User: Which surface of the target, a bacterial DUF2188 domain-containing protein, does this antibody Fv cover?

Target: MSLDKYHLSKKGENWQLKKEGNQRATETFEGTKSDAIKESSAHLKKGEGASLRIHKTDGKIQEERTYPRSKDPKSSKG

Starting design: VH: QVQLVESGPALVKPTQTLTLTCSFSGFSLSEPGAQLSWIRQPPGKALEWLALILWNDDKYYSSSLKTRLTISKDTSKSQVVLTMTNMDPVDTATYYCARARKFFLTNSYIIYLWGRGTLVTVSS VL: QPVLTQPPSASGTPGQRVTISCSGSSSNIGRNYVSWYQQVPGTAPKLLIYGDDLRHSGVPDRFSGSKSATSASLAISGLQSEDEADYYCAALDSSLSGELVFGGGTKLTVL

Predicted complex (target, then binder):
């Protein structure tokens, strides 16, 4: 099962976290890019697994982070 | 670049109404997500939250003081005003205007930028 | 009276690690994120930690936060003289409407 994909990008004076394929943002952040990255990371680490693509202010992708599902690694065998 | 300046300092007599103005620059309180709070600190004592106003004009007040407090904004003047009625010597404190924001997918907020504060003295 | 309980004072020498505790209840710390504020004497408070353990922009990584149940802790490693200040914990209280409750503050002295 593939991880949910999220994008963090600038929207106006704010940053938005948006799940790929959705038209609406999952969350909007006021603050610096660094704050938005920290808070998105903290949010996604609690979830069921995700990848986060972080965009530059010009819209180009700067980096991607992967957050595995917080769960039992033994599930991979059987 | 973002600045918050409280009016004052002020000397107020008991029973009078206090009016404090927070003049700000570098942001607009009409932008979605923008929030501004008032907090006070009596000399030598803890911080005490008073009120919060949001960009959409939602307002929240300290439960113990809500009958005495009114918060309002004037976005054209870049100002927020707090009034507090029936002042008493125990209300002597430094009053701070502060910028807040929501974080995560919660109603929680943090106060991430504080004004320098203004001393309000209530004395008979 | 402050809703959250902090020790009134703490001390350490340069280079040491100091922790400051903050005790609350299920309606505040147990249900809501904790933030920590530093107030150097004669100045306004400033944000240090939020979201239980996230550092605000510009805060050195020797400051850290943690939470367990209804208690929170601020830790300062590699203590420096400029860390001498008052420290306040805060959290939203879900039994109140929009109200942020503060601890009583801890005066940290650096020897």
């Amino acid at each position: 099962m593939s991880l949910d994909k999220y994008h963090l990008s600038k929207k106006g004076e704010n940053w938005q976290l948006k799940k790929e394929g959705n038209q609406r943002a999952t969350e909007t952040f006021e603050g610096t890019k660094s704050d938005a990255i920290k808070e998105s990371s903290a949010h996604l680490k609690k979830g069921e697994g995700a990848s986060l693509r972080i965009h530059k202010t010009d819209g180009k992708i700067q980096e991607e982070r992967t957050y595995p599902r917080s769960k039992d690694p033994k599930s991979s065998k059987g | 670049q973002v600045q918050l300046v409280e009016s004052g300092p002020a000397l107020v007599k008991p029973t009078q109404t206090l009016t404090l103005t927070c003049s700000f620059s570098g942001f607009s309180l009409s932008e979605p997500g923008a929030q501004l709070s008032w907090i006070r600190q009596p000399p030598g004592k803890a911080l005490e939250w008073l009120a919060l106003i949001l960009w959409n004009d939602d307002k929240y007040y300290s439960s113990s003081l809500k009958t005495r407090l009114t918060i309002s904004k004037d976005t054209s003047k870049s100002q927020v005003v707090l009034t507090m009625t029936n002042m008493d010597p125990v209300d002597t404190a430094t009053y701070y205007c502060a910028r807040a924001r929501k974080f995560f997918l919660t109603n929680s907020y943090i106060i991430y930028l504080w004004g320098r504060g203004t001393l309000v003295t209530v004395s008979s | 009276q402050p809703v959250l309980t902090q020790p009134p004072s703490a001390s350490g020498t340069p280079g040491q690690r100091v922790t400051i505790s903050c005790s609350g209840s299920s309606s505040n710390i147990g249900r809501n994120y904790v933030s920590w504020y530093q107030q150097v004497p004669g100045t306004a408070p400033k944000l240090l930690i939020y979201g239980d353990d996230l550092r605000h922009s510009g805060v050195p990584d020797r400051f850290s936060g943690s939470k367990s149940a209804t208690s929170a802790s601020l830790a300062i490693s590699g203590l420096q003289s400029e860390d001498e200040a008052d420290y306040y914990c805060a959290a939203l209280d879900s039994s109140l409407s929009g109200e942020l409750v503060f601890g009583g503050g801890t005066k940290l002295t650096v020897l």

Model: It covers one face of a helix, including Lys38, Glu39, Ala42 and His43, and the neighbouring stretch from Thr26 to Glu30. Heavy-chain residues are marked H:, light-chain residues L:, and target residues have no prefix. Numbering is sequential along each chain. All structures and binding effects here are computed, not measured.

User: Would H:Glu31→Arg with H:Pro32→Glu make the binder better?

Model: Probably, yes. The original CDR-H1 residues only graze Glu13 and Asn14. H:Arg31 hydrogen-bonds to Asn14 and packs against it and Glu30, while H:Glu32 brushes Asn14 and Thr28. A positive charge plausibly suits this acidic patch, though the edits are not separated. Both enter the running best.

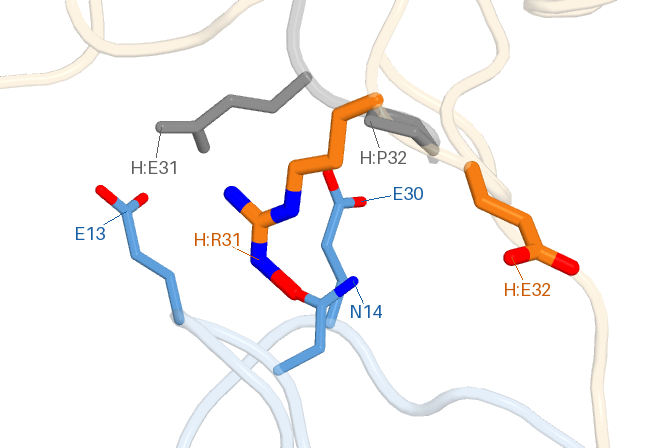
H:Glu31→Arg and H:Pro32→Glu, with old side chains gray, new ones orange, and target Glu13, Asn14 and Glu30 blue. Dashes in these pictures mark polar contacts in a single prediction; a bond that most other predictions lack is treated as absent in the text.

User: Is complex formation favoured or disfavoured by H:Ala34→Val with L:Gly51→Pro?

Model: Disfavoured, the prediction says. H:Ala34 in CDR-H1 lightly touches Glu30, as L:Gly51 in CDR-L2 does Lys46. The variant cannot be placed reliably, so extra bulk or a stiffened backbone is only a guess at the cause.

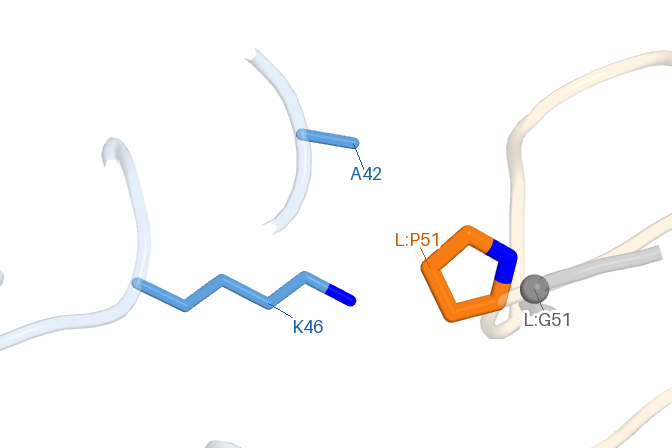
L:Gly51→Pro beside Ala42 and Lys46.

User: Is binding preserved in the H:Ala100→Tyr variant?

Model: No, predicted binding is reduced. This CDR-H3 alanine just reaches Glu30, and tyrosine finds no lasting contact. So small a loss hardly explains the result; the ring may disturb the loop.

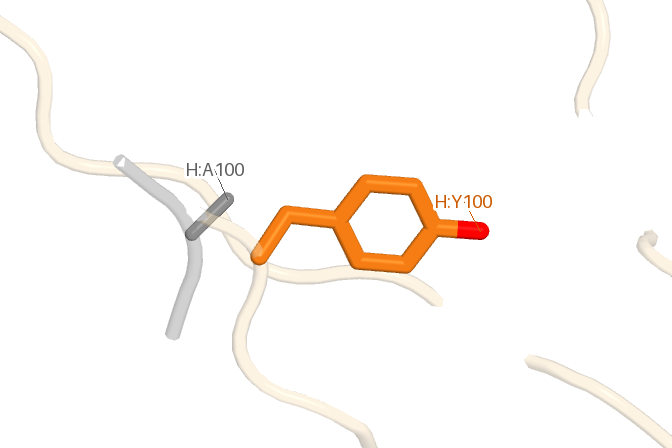
H:Ala100→Tyr, with no target residue near enough to draw.

User: Would H:Arg99→Tyr with H:Arg101→Ile improve the binder?

Model: Probably not; it looks far worse. In CDR-H3, H:Arg99 forms a salt bridge with Glu30, and H:Arg101 packs on Glu30 and bridges to Glu39. The variant has no trustworthy bound structure. Neutral replacements cannot pair with these glutamates, which likely explains the drop, though each edit's share is unknown.

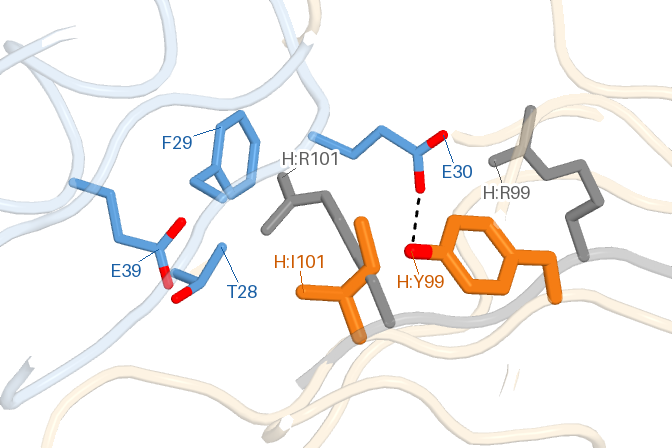
H:Arg99→Tyr and H:Arg101→Ile near Phe29, Glu30 and Glu39.

User: Do H:Phe104→Asn and H:Leu105→Phe together favour complex formation?

Model: Predicted formation is about the same. In CDR-H3, H:Phe104 packs on Phe29, Glu39, Ser40, Ala42 and His43. Asparagine instead packs on Glu27 and Phe29 and hydrogen-bonds to Glu39 and the Glu30 backbone. H:Phe105 keeps leucine's partners, Glu27 and His43, and spreads onto Leu17, Phe29, Glu39 and Ser40, perhaps compensating for the lost ring. H:Arg101 also gains a salt bridge to Asp35. Neither edit is kept.

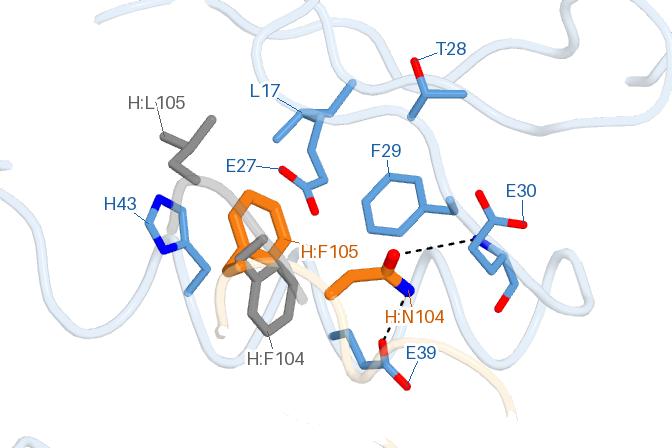
H:Phe104→Asn and H:Leu105→Phe among Leu17, Glu27, Phe29, Glu39 and His43.

User: Is binding preserved with H:Leu105→Phe alone?

Model: Yes, essentially preserved in the model. The ring retains His43 and trades Glu27 for Leu17 and Thr26. Either large hydrophobic side chain seems to serve, and leucine stays.

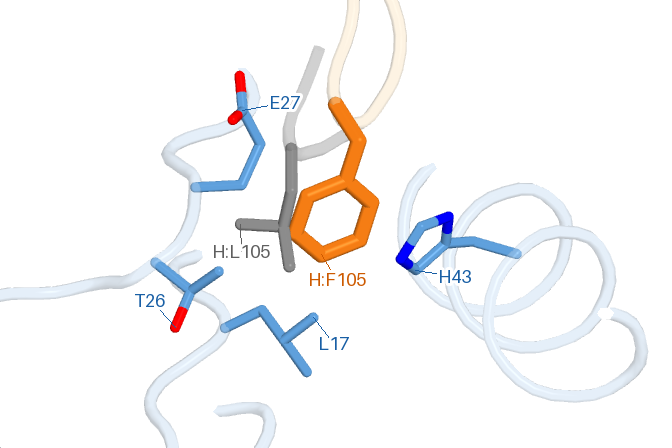
H:Leu105→Phe near Leu17, Thr26, Glu27 and His43.

User: Would H:Arg31→Gln with H:Leu105→His make a better binder?

Model: Probably not; it looks worse. The edits remove the charged group beside Asn14 and Glu30 and put a polar ring where leucine meets Glu27 and His43. Either could hurt, and the complex is too uncertain to say which.

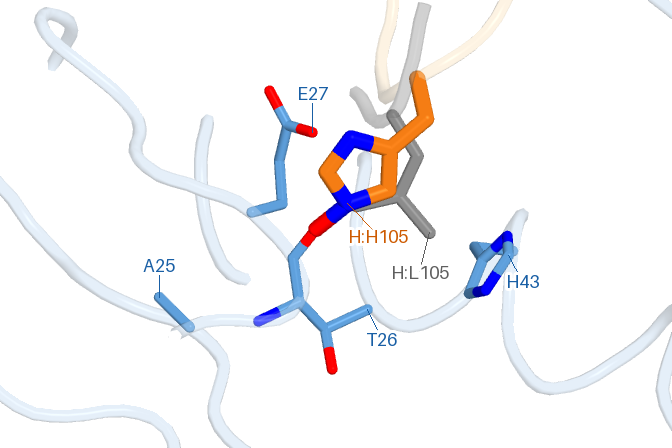
H:Leu105→His beside Thr26, Glu27 and His43.

User: Is complex formation favoured or disfavoured by H:Arg31→Val with L:Leu54→Phe?

Model: It is predicted to be disfavoured, with no dependable placement on the target. Valine cannot reproduce arginine's side-chain hydrogen bond to Asn14. Phenylalanine might also crowd the helix, where L:Leu54 of CDR-L2 rests on Lys38, Glu39 and Ala42.

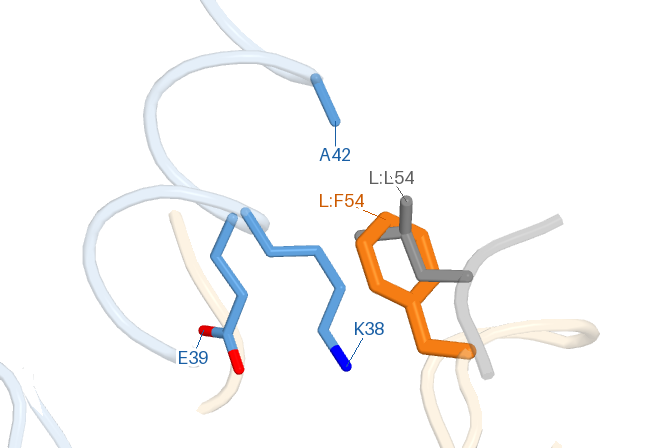
L:Leu54→Phe against Lys38, Glu39 and Ala42.

User: Is binding preserved with H:Lys102→Arg and L:Tyr50→His?

Model: No, it is expected to weaken. H:Lys102 in CDR-H3 only skims Glu27, while framework residue L:Tyr50 packs on Lys38 and Glu39 and hydrogen-bonds to the latter. Histidine may pack less well, but no convincing complex emerges to settle the cause.

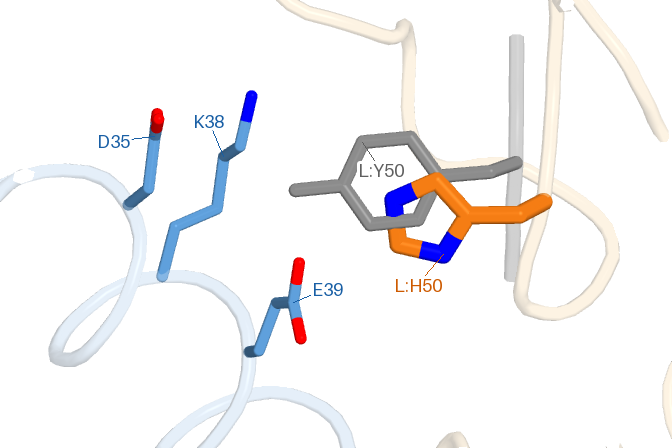
L:Tyr50→His near Asp35, Lys38 and Glu39.

User: Would H:Phe104→Ile with L:Gly98→Tyr improve the binder?

Model: Probably, yes. Isoleucine keeps Phe29, Glu39 and Ser40, exchanges Ala42 and His43 for Leu17 and Ala36, and makes a backbone hydrogen bond to Glu39. H:Leu105 gains one to Glu27. The branched side chain may fit better between helix and strands. L:98, in CDR-L3, has no persistent target contact either way, though it could act indirectly. Both edits are carried forward.

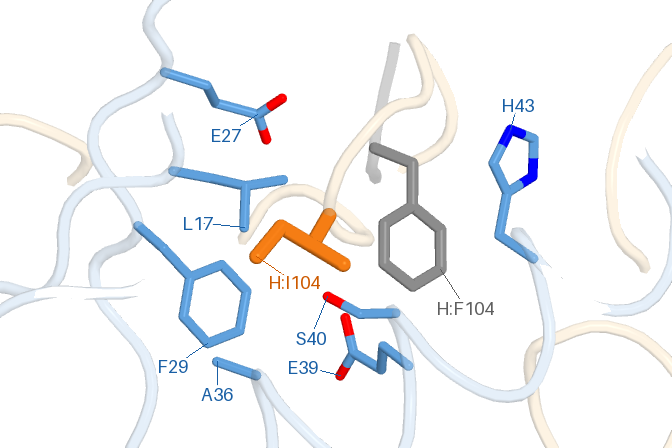
H:Phe104→Ile among Leu17, Phe29, Ala36, Glu39 and Ser40.

User: Is complex formation favoured or disfavoured by H:Thr106→Ser?

Model: Favoured, by prediction. This CDR-H3 threonine packs on His43, whereas serine merely grazes Gly78. However, H:Leu105 gains a backbone hydrogen bond to His43, and L:Tyr33 now packs on Gly78. Losing a methyl group may let the neighbours settle closer. Serine joins the running best.

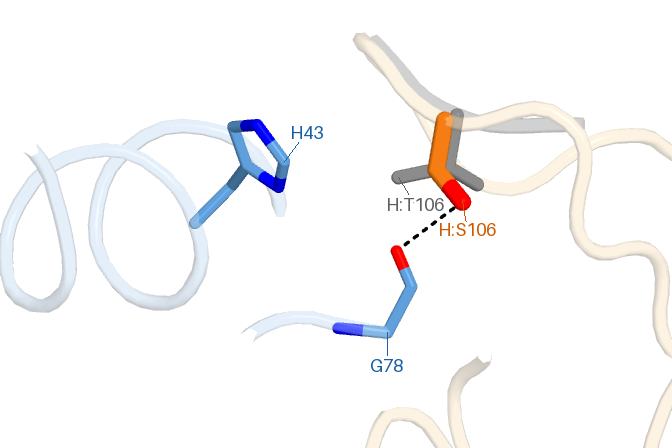
H:Thr106→Ser near His43 and Gly78.

User: Is binding preserved in the L:Tyr33→Phe variant?

Model: No, modelled binding falls. This CDR-L1 tyrosine hydrogen-bonds to His43 and packs on Gly78; phenylalanine holds neither contact. The H:Leu105 backbone bond to His43 also goes, although H:Arg31 picks up Glu13. The hydroxyl appears to steady the interface around His43.

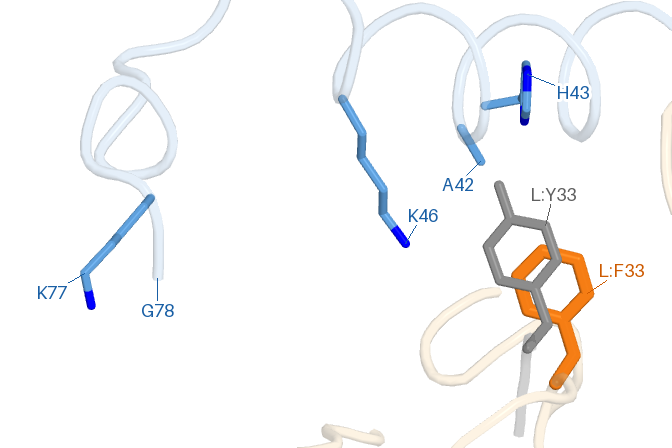
L:Tyr33→Phe beside His43, Lys46 and Gly78.

User: Would H:Leu105→Gly with H:Tyr112→Phe make the binder better?

Model: Probably not; it looks worse. Leucine packs on Leu17, His43 and Leu44, with backbone bonds to Glu27 and His43; glycine retains only the bond to His43. H:112 in CDR-H3 loses its faint touch on Glu30. New contacts from H:Lys102 to Glu27 and L:Gly51 to Lys46 apparently cannot compensate.

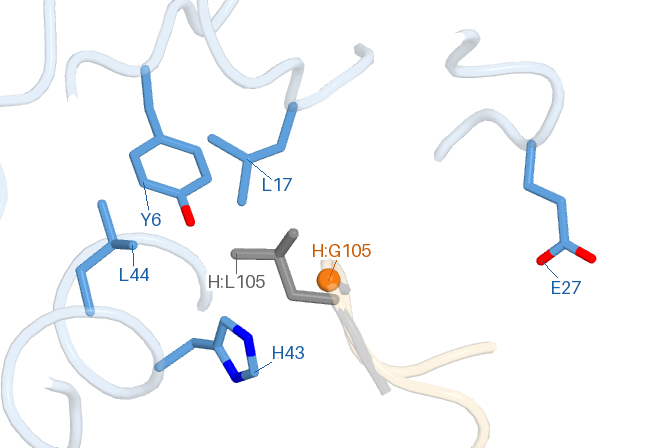
H:Leu105→Gly near Leu17, Glu27, His43 and Leu44.

User: Do H:Arg99→Lys and L:Tyr50→Leu together favour complex formation?

Model: Yes, the prediction favours it. Lysine preserves the salt bridge to Glu30. L:Tyr50 by now only packs on Glu39, and leucine does likewise. H:Arg31 gains packing on Glu13, but such similar contacts leave the improvement largely unexplained. Both edits are kept.

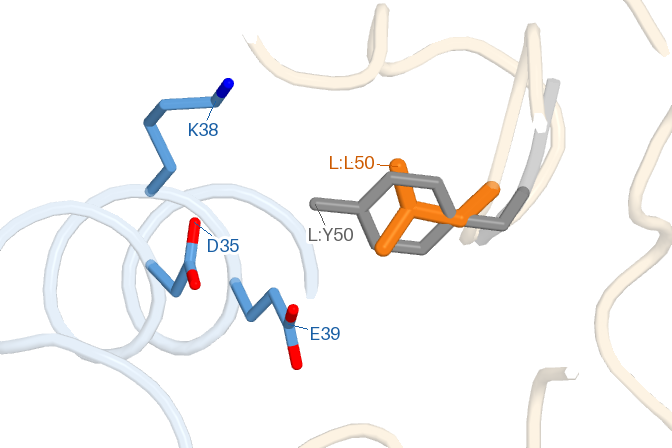
L:Tyr50→Leu beside Asp35, Lys38 and Glu39.

User: Is binding preserved with H:Leu105→Gly alone?

Model: No, predicted binding is reduced. Packing on Tyr6, Leu17, His43 and Leu44 disappears, along with the backbone bond to Glu27. L:Asp52 loses a salt bridge to Lys46, which L:Tyr33 now touches. This isolates H:105, whose side chain seems to fill a hydrophobic pocket and may also brace the loop.

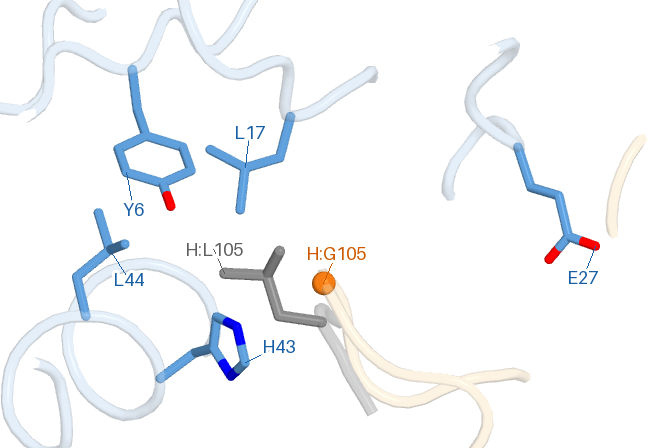
H:Leu105→Gly among Tyr6, Leu17, His43 and Leu44.

User: Would H:Leu105→Gly with L:Leu96→Ser improve the binder?

Model: Probably not; it looks worse. Glycine again keeps only its backbone bond to His43, Lys46 again trades L:Asp52 for L:Tyr33, and H:Arg31 leaves Glu13. Neither residue at L:96 in CDR-L3 engages the target consistently, so the emptied pocket is the likelier cause.

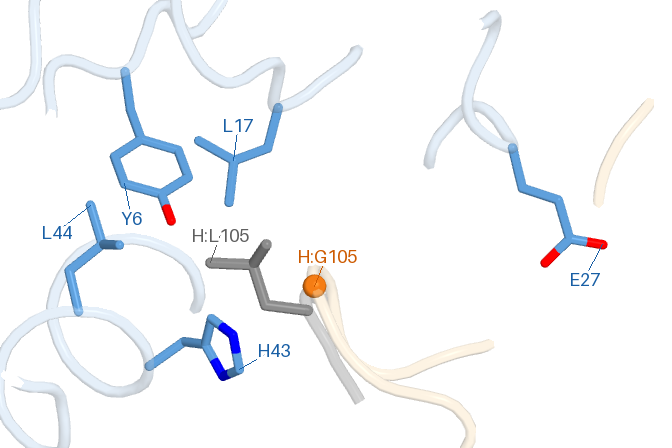
H:Leu105→Gly with Tyr6, Leu17, Glu27, His43 and Leu44.

User: Which design is best overall?

Model: The one combining H:Glu31→Arg, H:Pro32→Glu, H:Arg99→Lys, H:Phe104→Ile, H:Thr106→Ser, L:Tyr50→Leu and L:Gly98→Tyr. It is predicted to bind far better than the starting design, with moderate confidence in its interface.

Final design: VH: QVQLVESGPALVKPTQTLTLTCSFSGFSLSREGAQLSWIRQPPGKALEWLALILWNDDKYYSSSLKTRLTISKDTSKSQVVLTMTNMDPVDTATYYCAKARKFILSNSYIIYLWGRGTLVTVSS VL: QPVLTQPPSASGTPGQRVTISCSGSSSNIGRNYVSWYQQVPGTAPKLLILGDDLRHSGVPDRFSGSKSATSASLAISGLQSEDEADYYCAALDSSLSYELVFGGGTKLTVL

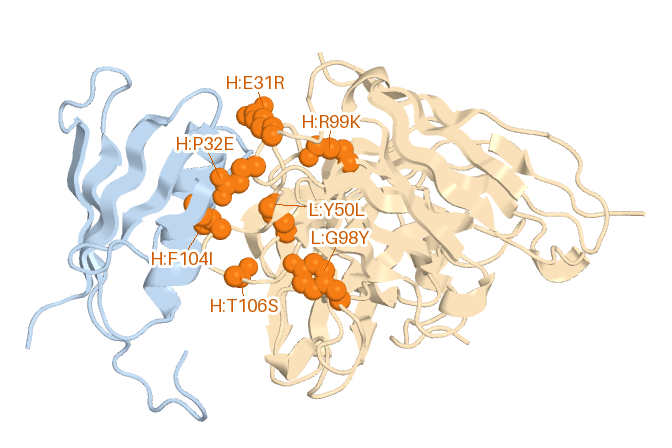
The whole final complex, with the target pale blue, the binder pale orange, and side chains that differ from the start as orange spheres.

User: What does this target want from a binder?

Model: The predictions favour hydrophobic packing flanked by positive charges. Isoleucine at H:104 fits among Leu17, Phe29 and the helix, while H:105 needs hydrophobic bulk, with leucine reaching Tyr6, Leu17, His43 and Leu44. Their backbones bond to Glu39, Glu27 and His43.

Around them, H:Lys99 pairs with Glu30, H:Arg101 with Asp35 and Glu39, and H:Lys102 with Glu27, while H:Arg31 bonds to Asn14 and the Glu13 backbone. Near His43, the models prefer a small serine at H:106 and the hydroxyl of L:Tyr33. Leucines at L:50 and L:54 rest on the helix, and L:Asp52 meets Lys46. Preferences drawn from paired edits, including those at H:31, H:99, H:104 and L:50, are less certain.

The predictions argue against neutralising H:99 and H:101 together, shrinking H:105 to glycine, removing the L:Tyr33 hydroxyl, or putting tyrosine at H:100.